# Side-chain swaps in a minibinder against a bacterial phosphotyrosine protein phosphatase I domain-containing protein

Target sequence, possibly a single domain of the protein: MSEAAPCIYSVLFLCTGNSARSILAEAALERVGSPRFRAFSAGSDPKGRPHPAALITLERLGYETEGLRSKSWDEFARPDGPPIDLILTVCDNAAGEACPVWPGRPITAHWGVEDPADFVGSSRDEQALFERIHDELLAKVEALVALDAAALSRGEFAARLQRIGSGL

Starting binder sequence: SRGHRFDPAAALRRLRENPDFRPMLRLYVRVVRTGEGGDAGVREFRAYLRRQLDPDEYRVFMRIARARLAQ

Modelled complex:
């Protein structure tokens, strides 16, 4: 496996439903990481649609939301799927789930955040929670984009990704 | 409630002052036109709108959305 950095890092954000957290993370990286990064998202049990509060939050914050989809991680596990360099899990589901063997052996890290889709409460509190989760994911994405990844070994890059995820 | 009078002009003013009004309208029209998420997607978006908007605002919002969809 070559240790040379790719010209563009392809990043896949995963959560179970691919409706809230991974959608927010995909949008954040696409905005702040282009053109060095290309963002994708998927789920193990996709809802089939982004959560309305996620889409509204992104639109309010000036993101482009056309093209954000809830879809199966099988689209990325196929040999003819988009090649992926980094896989970032944004939910707390156990790593022991039967996930695919990913082509190209991407670097993986856990970037778990609270699930805003399960919120029960007022609409105002729901909006605030989605924006807070967006801000948390944006901070992690900004830390990723700030890395000089080309100067890091694969092991160093993996360690830095883990530290970003844990908030250290 | 009984005795409530529908005031579409006041509801429209509240919608125009709502910073999410235009995002909600763009996204709802898109969801309906493209069929993304299927019938469940449209129902979920409508349920979301009912949580965000009072009944008069929702009624006015839907009139505006229907007009956009007819174009």
């Amino acid at each position: 496996m070559s240790e040379a950095a790719p010209c563009i890092y392809s990043v896949l954000f995963l959560c179970t439903g691919n409706s809230a957290r991974s959608i927010l993370a995909e949008a954040a990286l696409e905005r702040v990481g282009s053109p060095r990064f290309r963002a994708f998202s998927a789920g193990s049990d996709p809802k089939g649609r982004p959560h309305p509060a996620a889409l509204i939050t992104l639109e309010r914050l000036g993101y482009e939301t056309e093209g954000l989809r809830s879809k199966s991680w099988d689209e990325f596990a196929r040999p003819d799927g988009p090649p992926i360099d980094l896989i970032l899990t944004v939910c707390d589901n156990a790593a022991g789930e039967a996930c695919p063997v990913w082509p190209g052996r991407p670097i993986t890290a856990h970037w778990g955040v609270e699930d805003p889709a399960d919120f029960v409460g007022s609409s105002r509190d729901e909006q605030a929670l989605f924006e807070r989760i967006h801000d948390e994911l944006l901070a992690k994405v900004e830390a990723l984009v700030a890395l000089d990844a080309a100067a890091l070994s694969r092991g160093e890059f993996a360690a830095r990704l883990q530290r970003i995820g844990s908030g250290l | 409630s009984r005795g409530h009078r529908f005031d579409p002009a006041a509801a429209l003013r509240r919608l125009r002052e709502n910073p999410d009004f235009r995002p909600m309208l763009r996204l709802y029209v898109r969801v309906v036109r493209t069929g993304e998420g299927g019938d469940a997607g449209v129902r979920e978006f409508r349920a979301y709108l009912r949580r965000q908007l009072d009944p008069d605002e929702y009624r006015v919002f839907m009139r505006i959305a229907r007009a956009r969809l007819a174009q």

All structures and binding effects described here are computed predictions, not measurements.

## 1. R30E

R30E is predicted to be a loss for binding relative to the starting design. In the binder's second helix, R30 hydrogen-bonds to target T65 and lies against T65 and E66. Glutamate keeps no stable contact, probably because it is shorter and brings negative charge to an acidic patch. Binder F45 also loses touch with target I56.

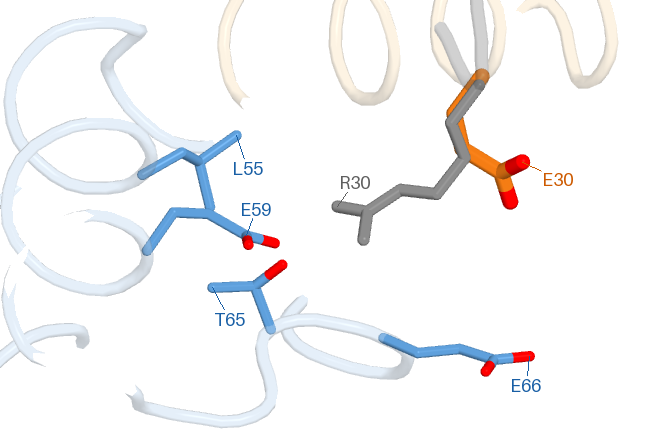
R30E near target L55, E59, T65 and E66, with the old side chain gray, the new one orange and target residues blue. Dashes in these pictures mark polar contacts in a single prediction; a bond that most other predictions lack is treated as absent in the text.

## 2. M24L+R30Y+R51Y

With M24L+R30Y+R51Y in place, the binder is expected to bind far worse. The swaps replace M24, which rests on target I56, together with R30 and the third-helix R51, which makes a salt bridge to target E126 and a backbone hydrogen bond to S123. The mutant cannot be placed reliably on the target, so its contacts offer no explanation. The starting sequence remains the working design.

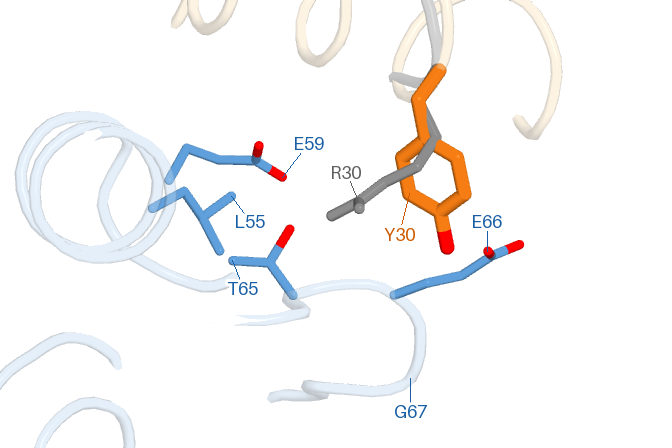
R30Y, with the mutant laid onto the earlier design's pose, beside target L55, E59, T65, E66 and G67.

## 3. G37F

G37F registers as a gain in predicted affinity. The binder's loop glycine only grazes target G48 and R49, whereas phenylalanine packs against R49, P50 and L55. The ring probably buries nonpolar surface that glycine leaves uncovered. This mutant becomes the working design.

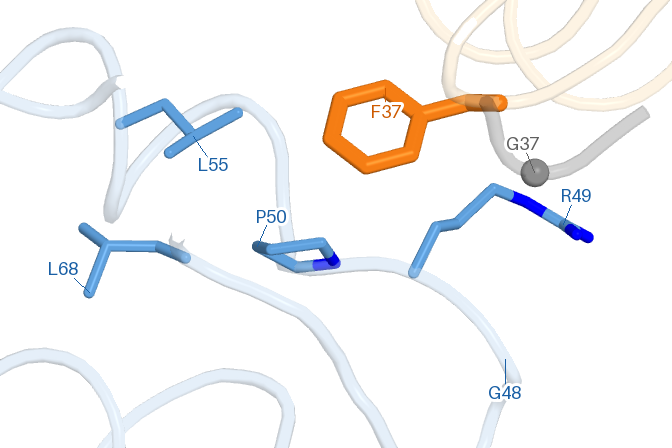
G37F beside target G48, R49, P50, L55 and L68.

## 4. P23S

In the P23S mutant, the modelled interaction with the target is weakened. Proline, in the binder's second helix, sits against target E59 and R60. Serine trades this packing for a hydrogen bond to the R60 backbone, which apparently does not make up for the ring's fit or rigidity. P23 is kept.

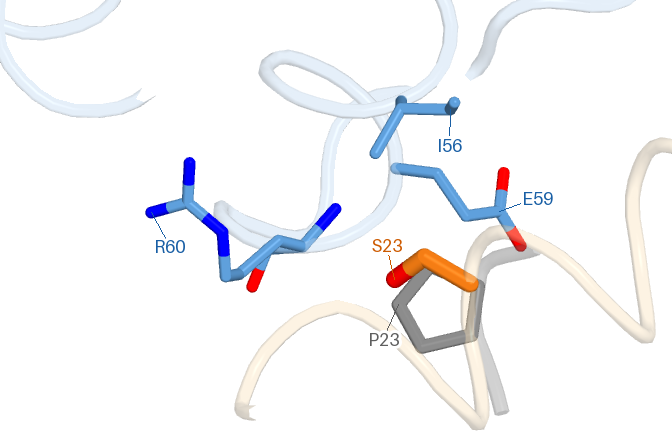
P23S beside target I56, E59 and R60.

## 5. R30Q

R30Q is a large predicted loss for binding. In the working design, R30 forms a salt bridge with target E59 as well as contacting T65 and E66. Glutamine retains only the packing on E66. Since even a neutral replacement fares badly, the site appears to need arginine's positive charge and reach.

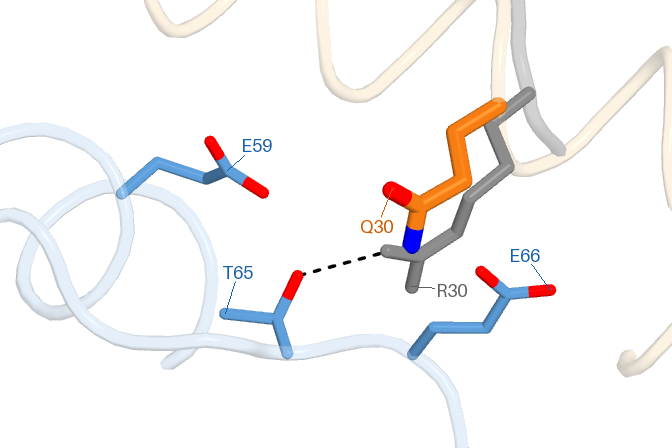
R30Q beside target E59, T65 and E66.

## 6. D20Y+P23N+E44L

Carrying D20Y+P23N+E44L, the binder is predicted to bind much less well. Y20 still lies against target I56, R60 and Q127, but exchanges aspartate's salt bridge to R60 and hydrogen bond to Q127 for a hydrogen bond to E131. N23 packs as proline does. L44, in the third helix, touches target R49 and P52 but cannot pair with the R49 charge.

Binder R30 also loses its bridge to target E59, while R51 gains one to E126. The net loss of charge pairing may be responsible, though no single swap can be blamed.

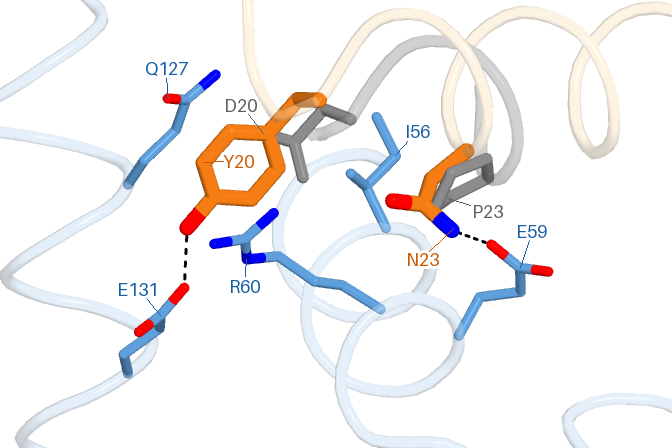
D20Y and P23N beside target I56, E59, R60, Q127 and E131.

## 7. G41E+E44S+F45Y

G41E+E44S+F45Y brings a steep drop in computed affinity. Within the binder's third helix, the salt bridge to target R49 passes from position 44 to E41, and S44 makes no lasting contact. Y45 keeps target P52 but loses I56.

Binder F37 comes away from target P50 and L55, and L27 from E59, although the R51 bridge to target E126 appears. Relocating the charge seems to come with poorer packing, and the working design stands.

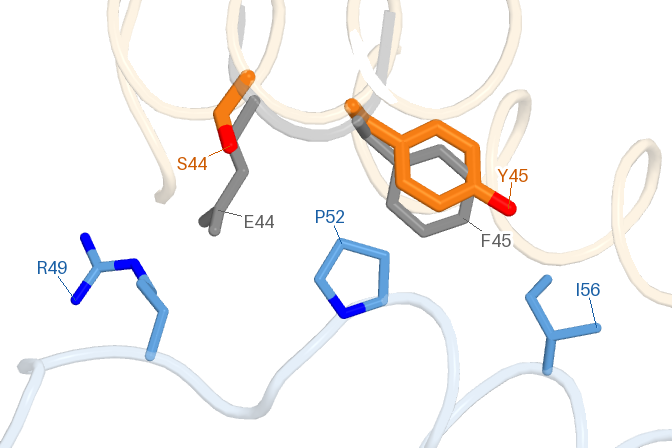
F45Y and E44S beside target R49, P52 and I56.

## 8. Y48M

The Y48M mutant has a greatly weakened predicted interaction. Y48, in the binder's third helix, covers target P52, A53 and I56, and methionine misses A53. Binder Q52 also loses a hydrogen bond to target S123, while R51 again pairs with E126. A flexible chain probably covers this helical surface less well than a flat ring.

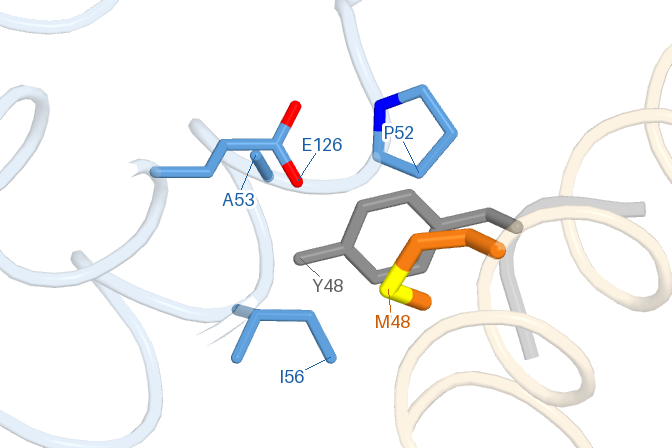
Y48M beside target P52, A53, I56 and E126.

## 9. F37V

F37V is computed to be a major loss for binding. Valine touches target R49 but falls short of P50 and L55, suggesting that this loop position needs size as well as hydrophobicity. Binder R51 gains its bridge to target E126 here too, without rescuing the mutant.

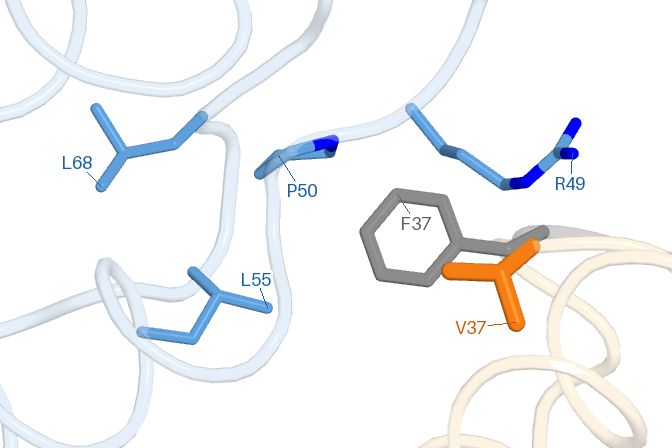
F37V beside target R49, P50, L55 and L68.

## 10. F37Y

With F37Y, the binder is expected to bind about as well as the working design. Tyrosine preserves the packing on target R49, P50 and L55 and adds a hydrogen bond to the L68 backbone, while binder R51 pairs with target E126. The aromatic ring appears to be what matters, with the hydroxyl merely tolerated. F37 stays.

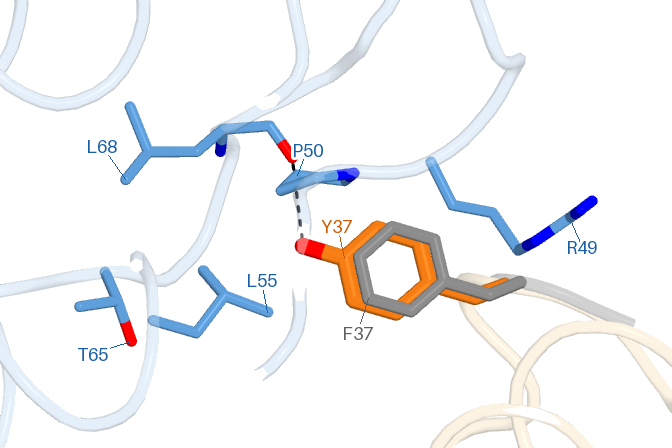
F37Y beside target R49, P50, L55, T65 and L68.

## 11. F45I

F45I leaves predicted affinity essentially unchanged and is not adopted. Binder F45 lies on target P52 and I56, whereas isoleucine only brushes P52. Binder L27 loses contact with target E59, and R26 gains a hydrogen bond to that residue's backbone. Either the ring contributes little, or the adjustment compensates for its absence.

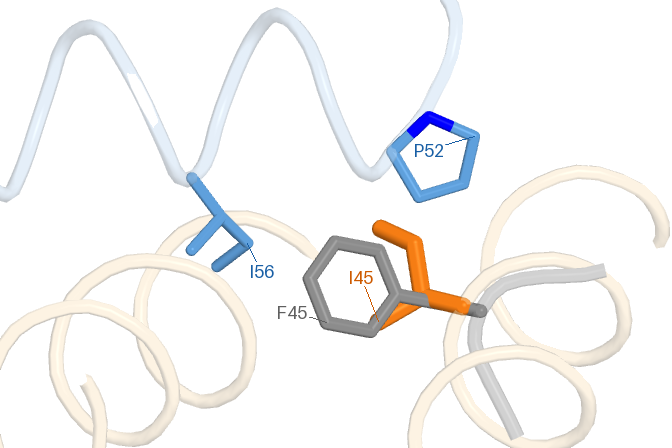
F45I beside target P52 and I56.

## 12. G41A

In the G41A mutant, the computed interaction is severely weakened. Both residues make only glancing contact with target R49, so the local contacts do not explain the result. Binder R51 gains its bridge to target E126, but F37 loses target L55, as it does in the mutant containing G41E. Any side chain at position 41 may interfere with the seating of the nearby ring.

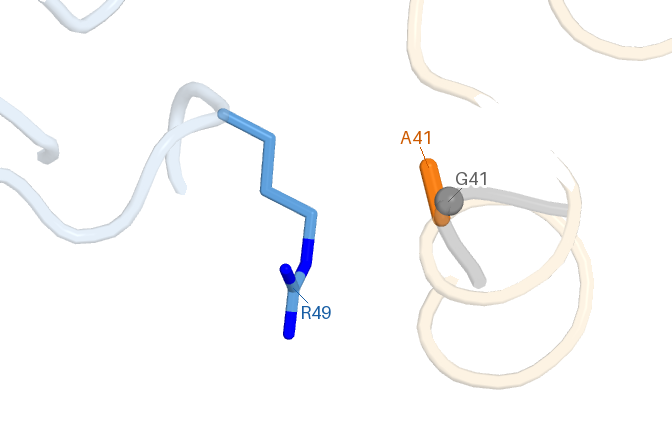
G41A beside target R49.

## 13. A40G+E44R+Y48W

A40G+E44R+Y48W is predicted to be a heavy loss for binding. G40 gives up a marginal contact with target R49, and R44 replaces the salt bridge with a like charge close to R49. W48 keeps the packing on target P52, A53 and I56 and hydrogen-bonds to E126, while binder F45 loses I56. Repulsion is a plausible cause, but the swaps are not tested separately.

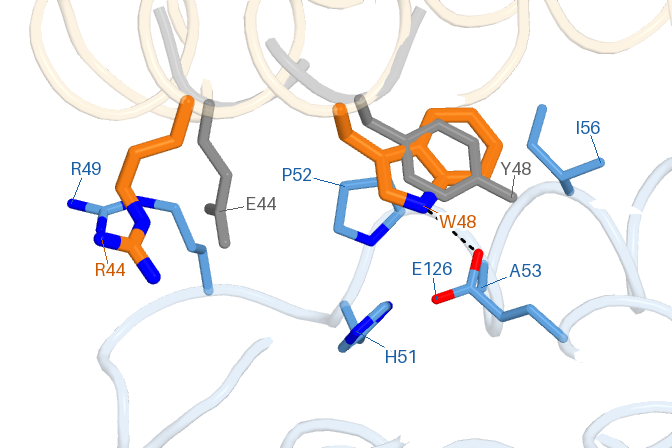
Y48W and E44R beside target R49, H51, P52, A53, I56 and E126.

## 14. L27F

With L27F in place, the binder is modelled as binding far worse. Leucine, in the second helix, fits against target L55, I56 and E59, and phenylalanine retains only L55 and I56. That change is modest for so large an effect, but the ring may be too bulky where the two helices meet.

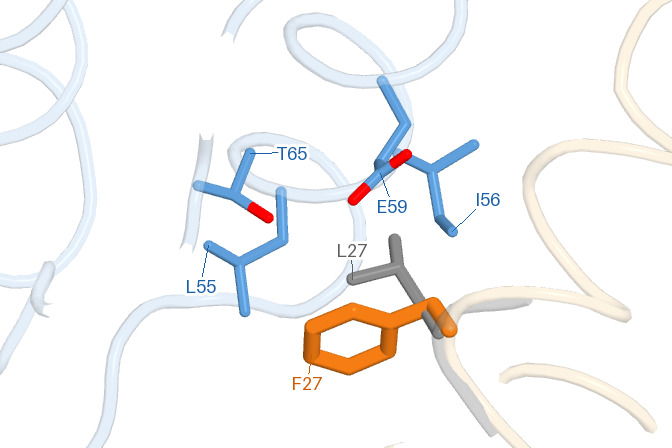
L27F beside target L55, I56, E59 and T65.

## 15. A40V

A40V has little effect on predicted affinity. Valine, like alanine, sits at the fringe of target R49, and binder E44 loses its packing on target P52 at no evident cost. This third-helix position seems peripheral, and the working design still differs from the start only by G37F.

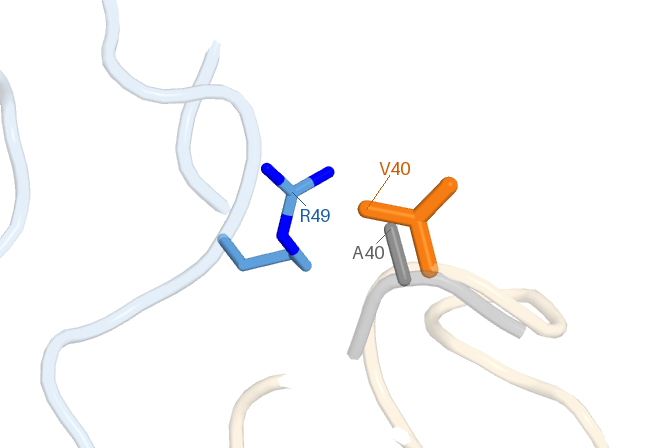
A40V beside target R49.

## 16. S1N+V31F+P55E

In the S1N+V31F+P55E mutant, the predicted interaction is strengthened. Binder positions 1, at the N-terminus, and 55, in the fourth helix, make no stable target contact before or after. In the second helix, F31 reaches target L55, which valine does not. Meanwhile binder F37 releases L55, and E44 loses its packing on target P52.

F31 is the likeliest contributor, although indirect effects of the other swaps cannot be excluded. All three enter the working design.

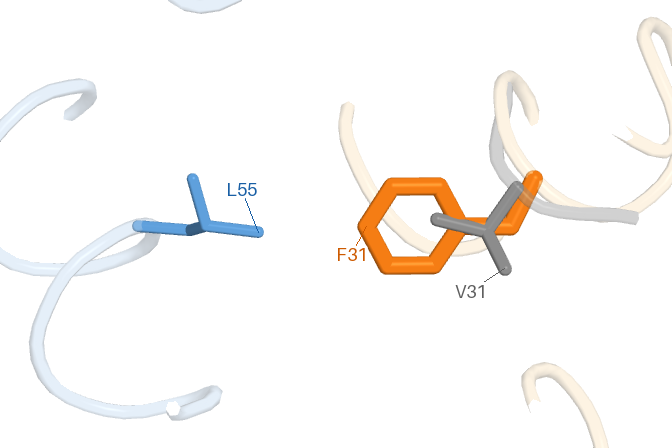
V31F beside target L55.

## 17. E44Y

E44Y is predicted to be roughly neutral for binding. Tyrosine exchanges the salt bridge with target R49 for packing on R49 and P52. The bridge therefore seems replaceable, at least by a ring that covers the same region. The working design keeps E44.

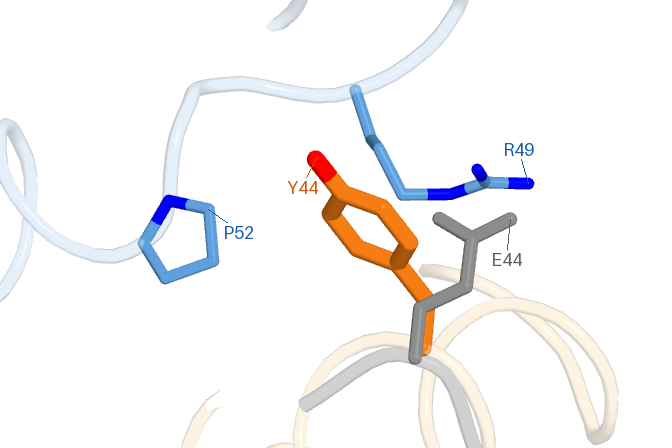
E44Y beside target R49 and P52.

## 18. P23S+R30Q+F31M

With P23S+R30Q+F31M, the binder is expected to bind much more weakly. S23 touches target E59 but not R60, Q30 loses the bonds to E59 and T65 and scarcely reaches E66, and M31 leaves L55.

Binder D20 also loses packing on target R60, and Y48 loses the packing and hydrogen bond it makes with E126 in the working design. New contacts from binder E44 to target P52 and from R51 to E126 do not compensate. P23S and R30Q are each unfavorable alone, so the cost of F31M is unresolved.

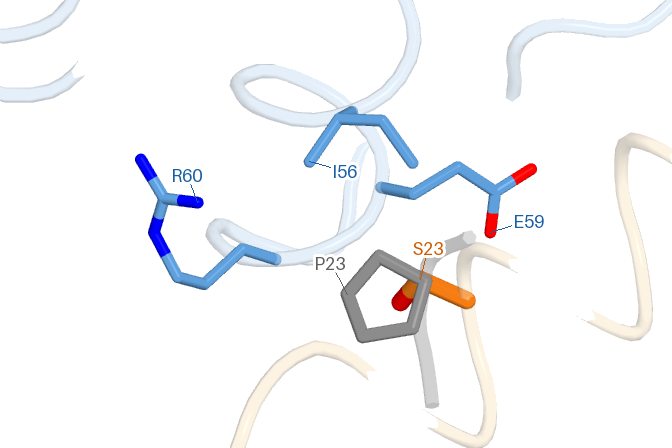
P23S beside target I56, E59 and R60.

## 19. R30L+Y48R+Q52E

R30L+Y48R+Q52E produces a large fall in predicted affinity. L30 keeps only the packing on target E66. R48 forms a salt bridge with target E126 and a hydrogen bond to Q127, but no longer covers P52. In the same helix, E52 retains target S123 but loses glutamine's hydrogen bond to E126, and binder D20 loses packing on target R60. The result fits the earlier losses at binder positions 30 and 48 without isolating either.

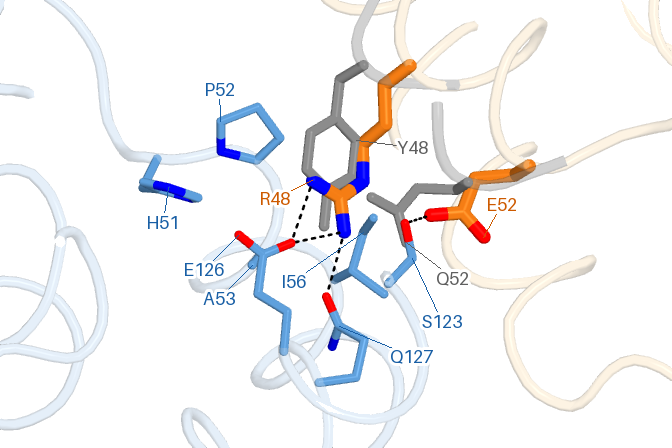
Y48R and Q52E beside target H51, P52, A53, I56, S123, E126 and Q127.

## What the target wants from a binder

The best design overall carries S1N+V31F+G37F+P55E. It is predicted to bind far better than the starting design, with a confidently modelled interface.

Final binder sequence: NRGHRFDPAAALRRLRENPDFRPMLRLYVRFVRTGEFGDAGVREFRAYLRRQLDEDEYRVFMRIARARLAQ

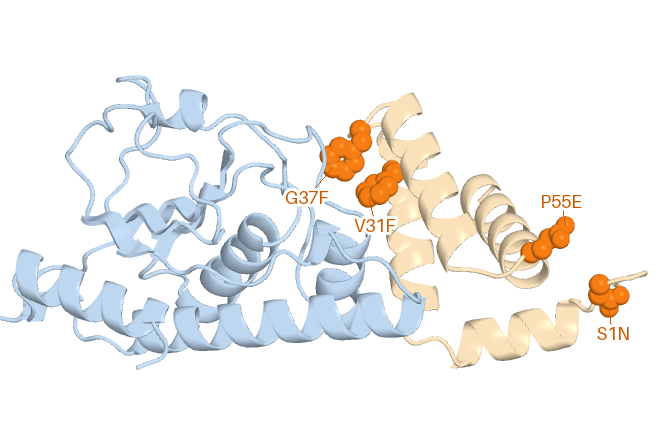
The final complex, with the target pale blue, the binder pale orange and side chains that differ from the start as orange spheres.

The predictions favor close nonpolar packing on the target helix bearing P52, A53, L55 and I56, and on the preceding loop. In the binder, this means leucine at 27, tyrosine at 48 and an aromatic ring, phenylalanine or tyrosine, at 37. Phenylalanine at 31 probably helps by covering target L55. M24 and F45 add packing on target I56, although position 45 accepts isoleucine. Proline is preferred to serine at 23, and glycine is favored at 41.

Around this core, the predictions favor complementary charges, most clearly binder R30 facing target E59, T65 and E66. Binder D20 pairs with target R60, R26 with E59, and Q52 hydrogen-bonds to S123 and E126, though none of these is tested alone. Binder position 44 accommodates glutamate or tyrosine against target R49.

The models argue against removing the charge at binder position 30, placing valine at 37 or methionine at 48, enlarging positions 27 or 41 and, less certainly, setting a positive charge beside target R49. An added polar bond is no guarantee of better predicted binding: the bridge from binder R51 to target E126 appears in many unfavorable mutants and is absent from the final interface.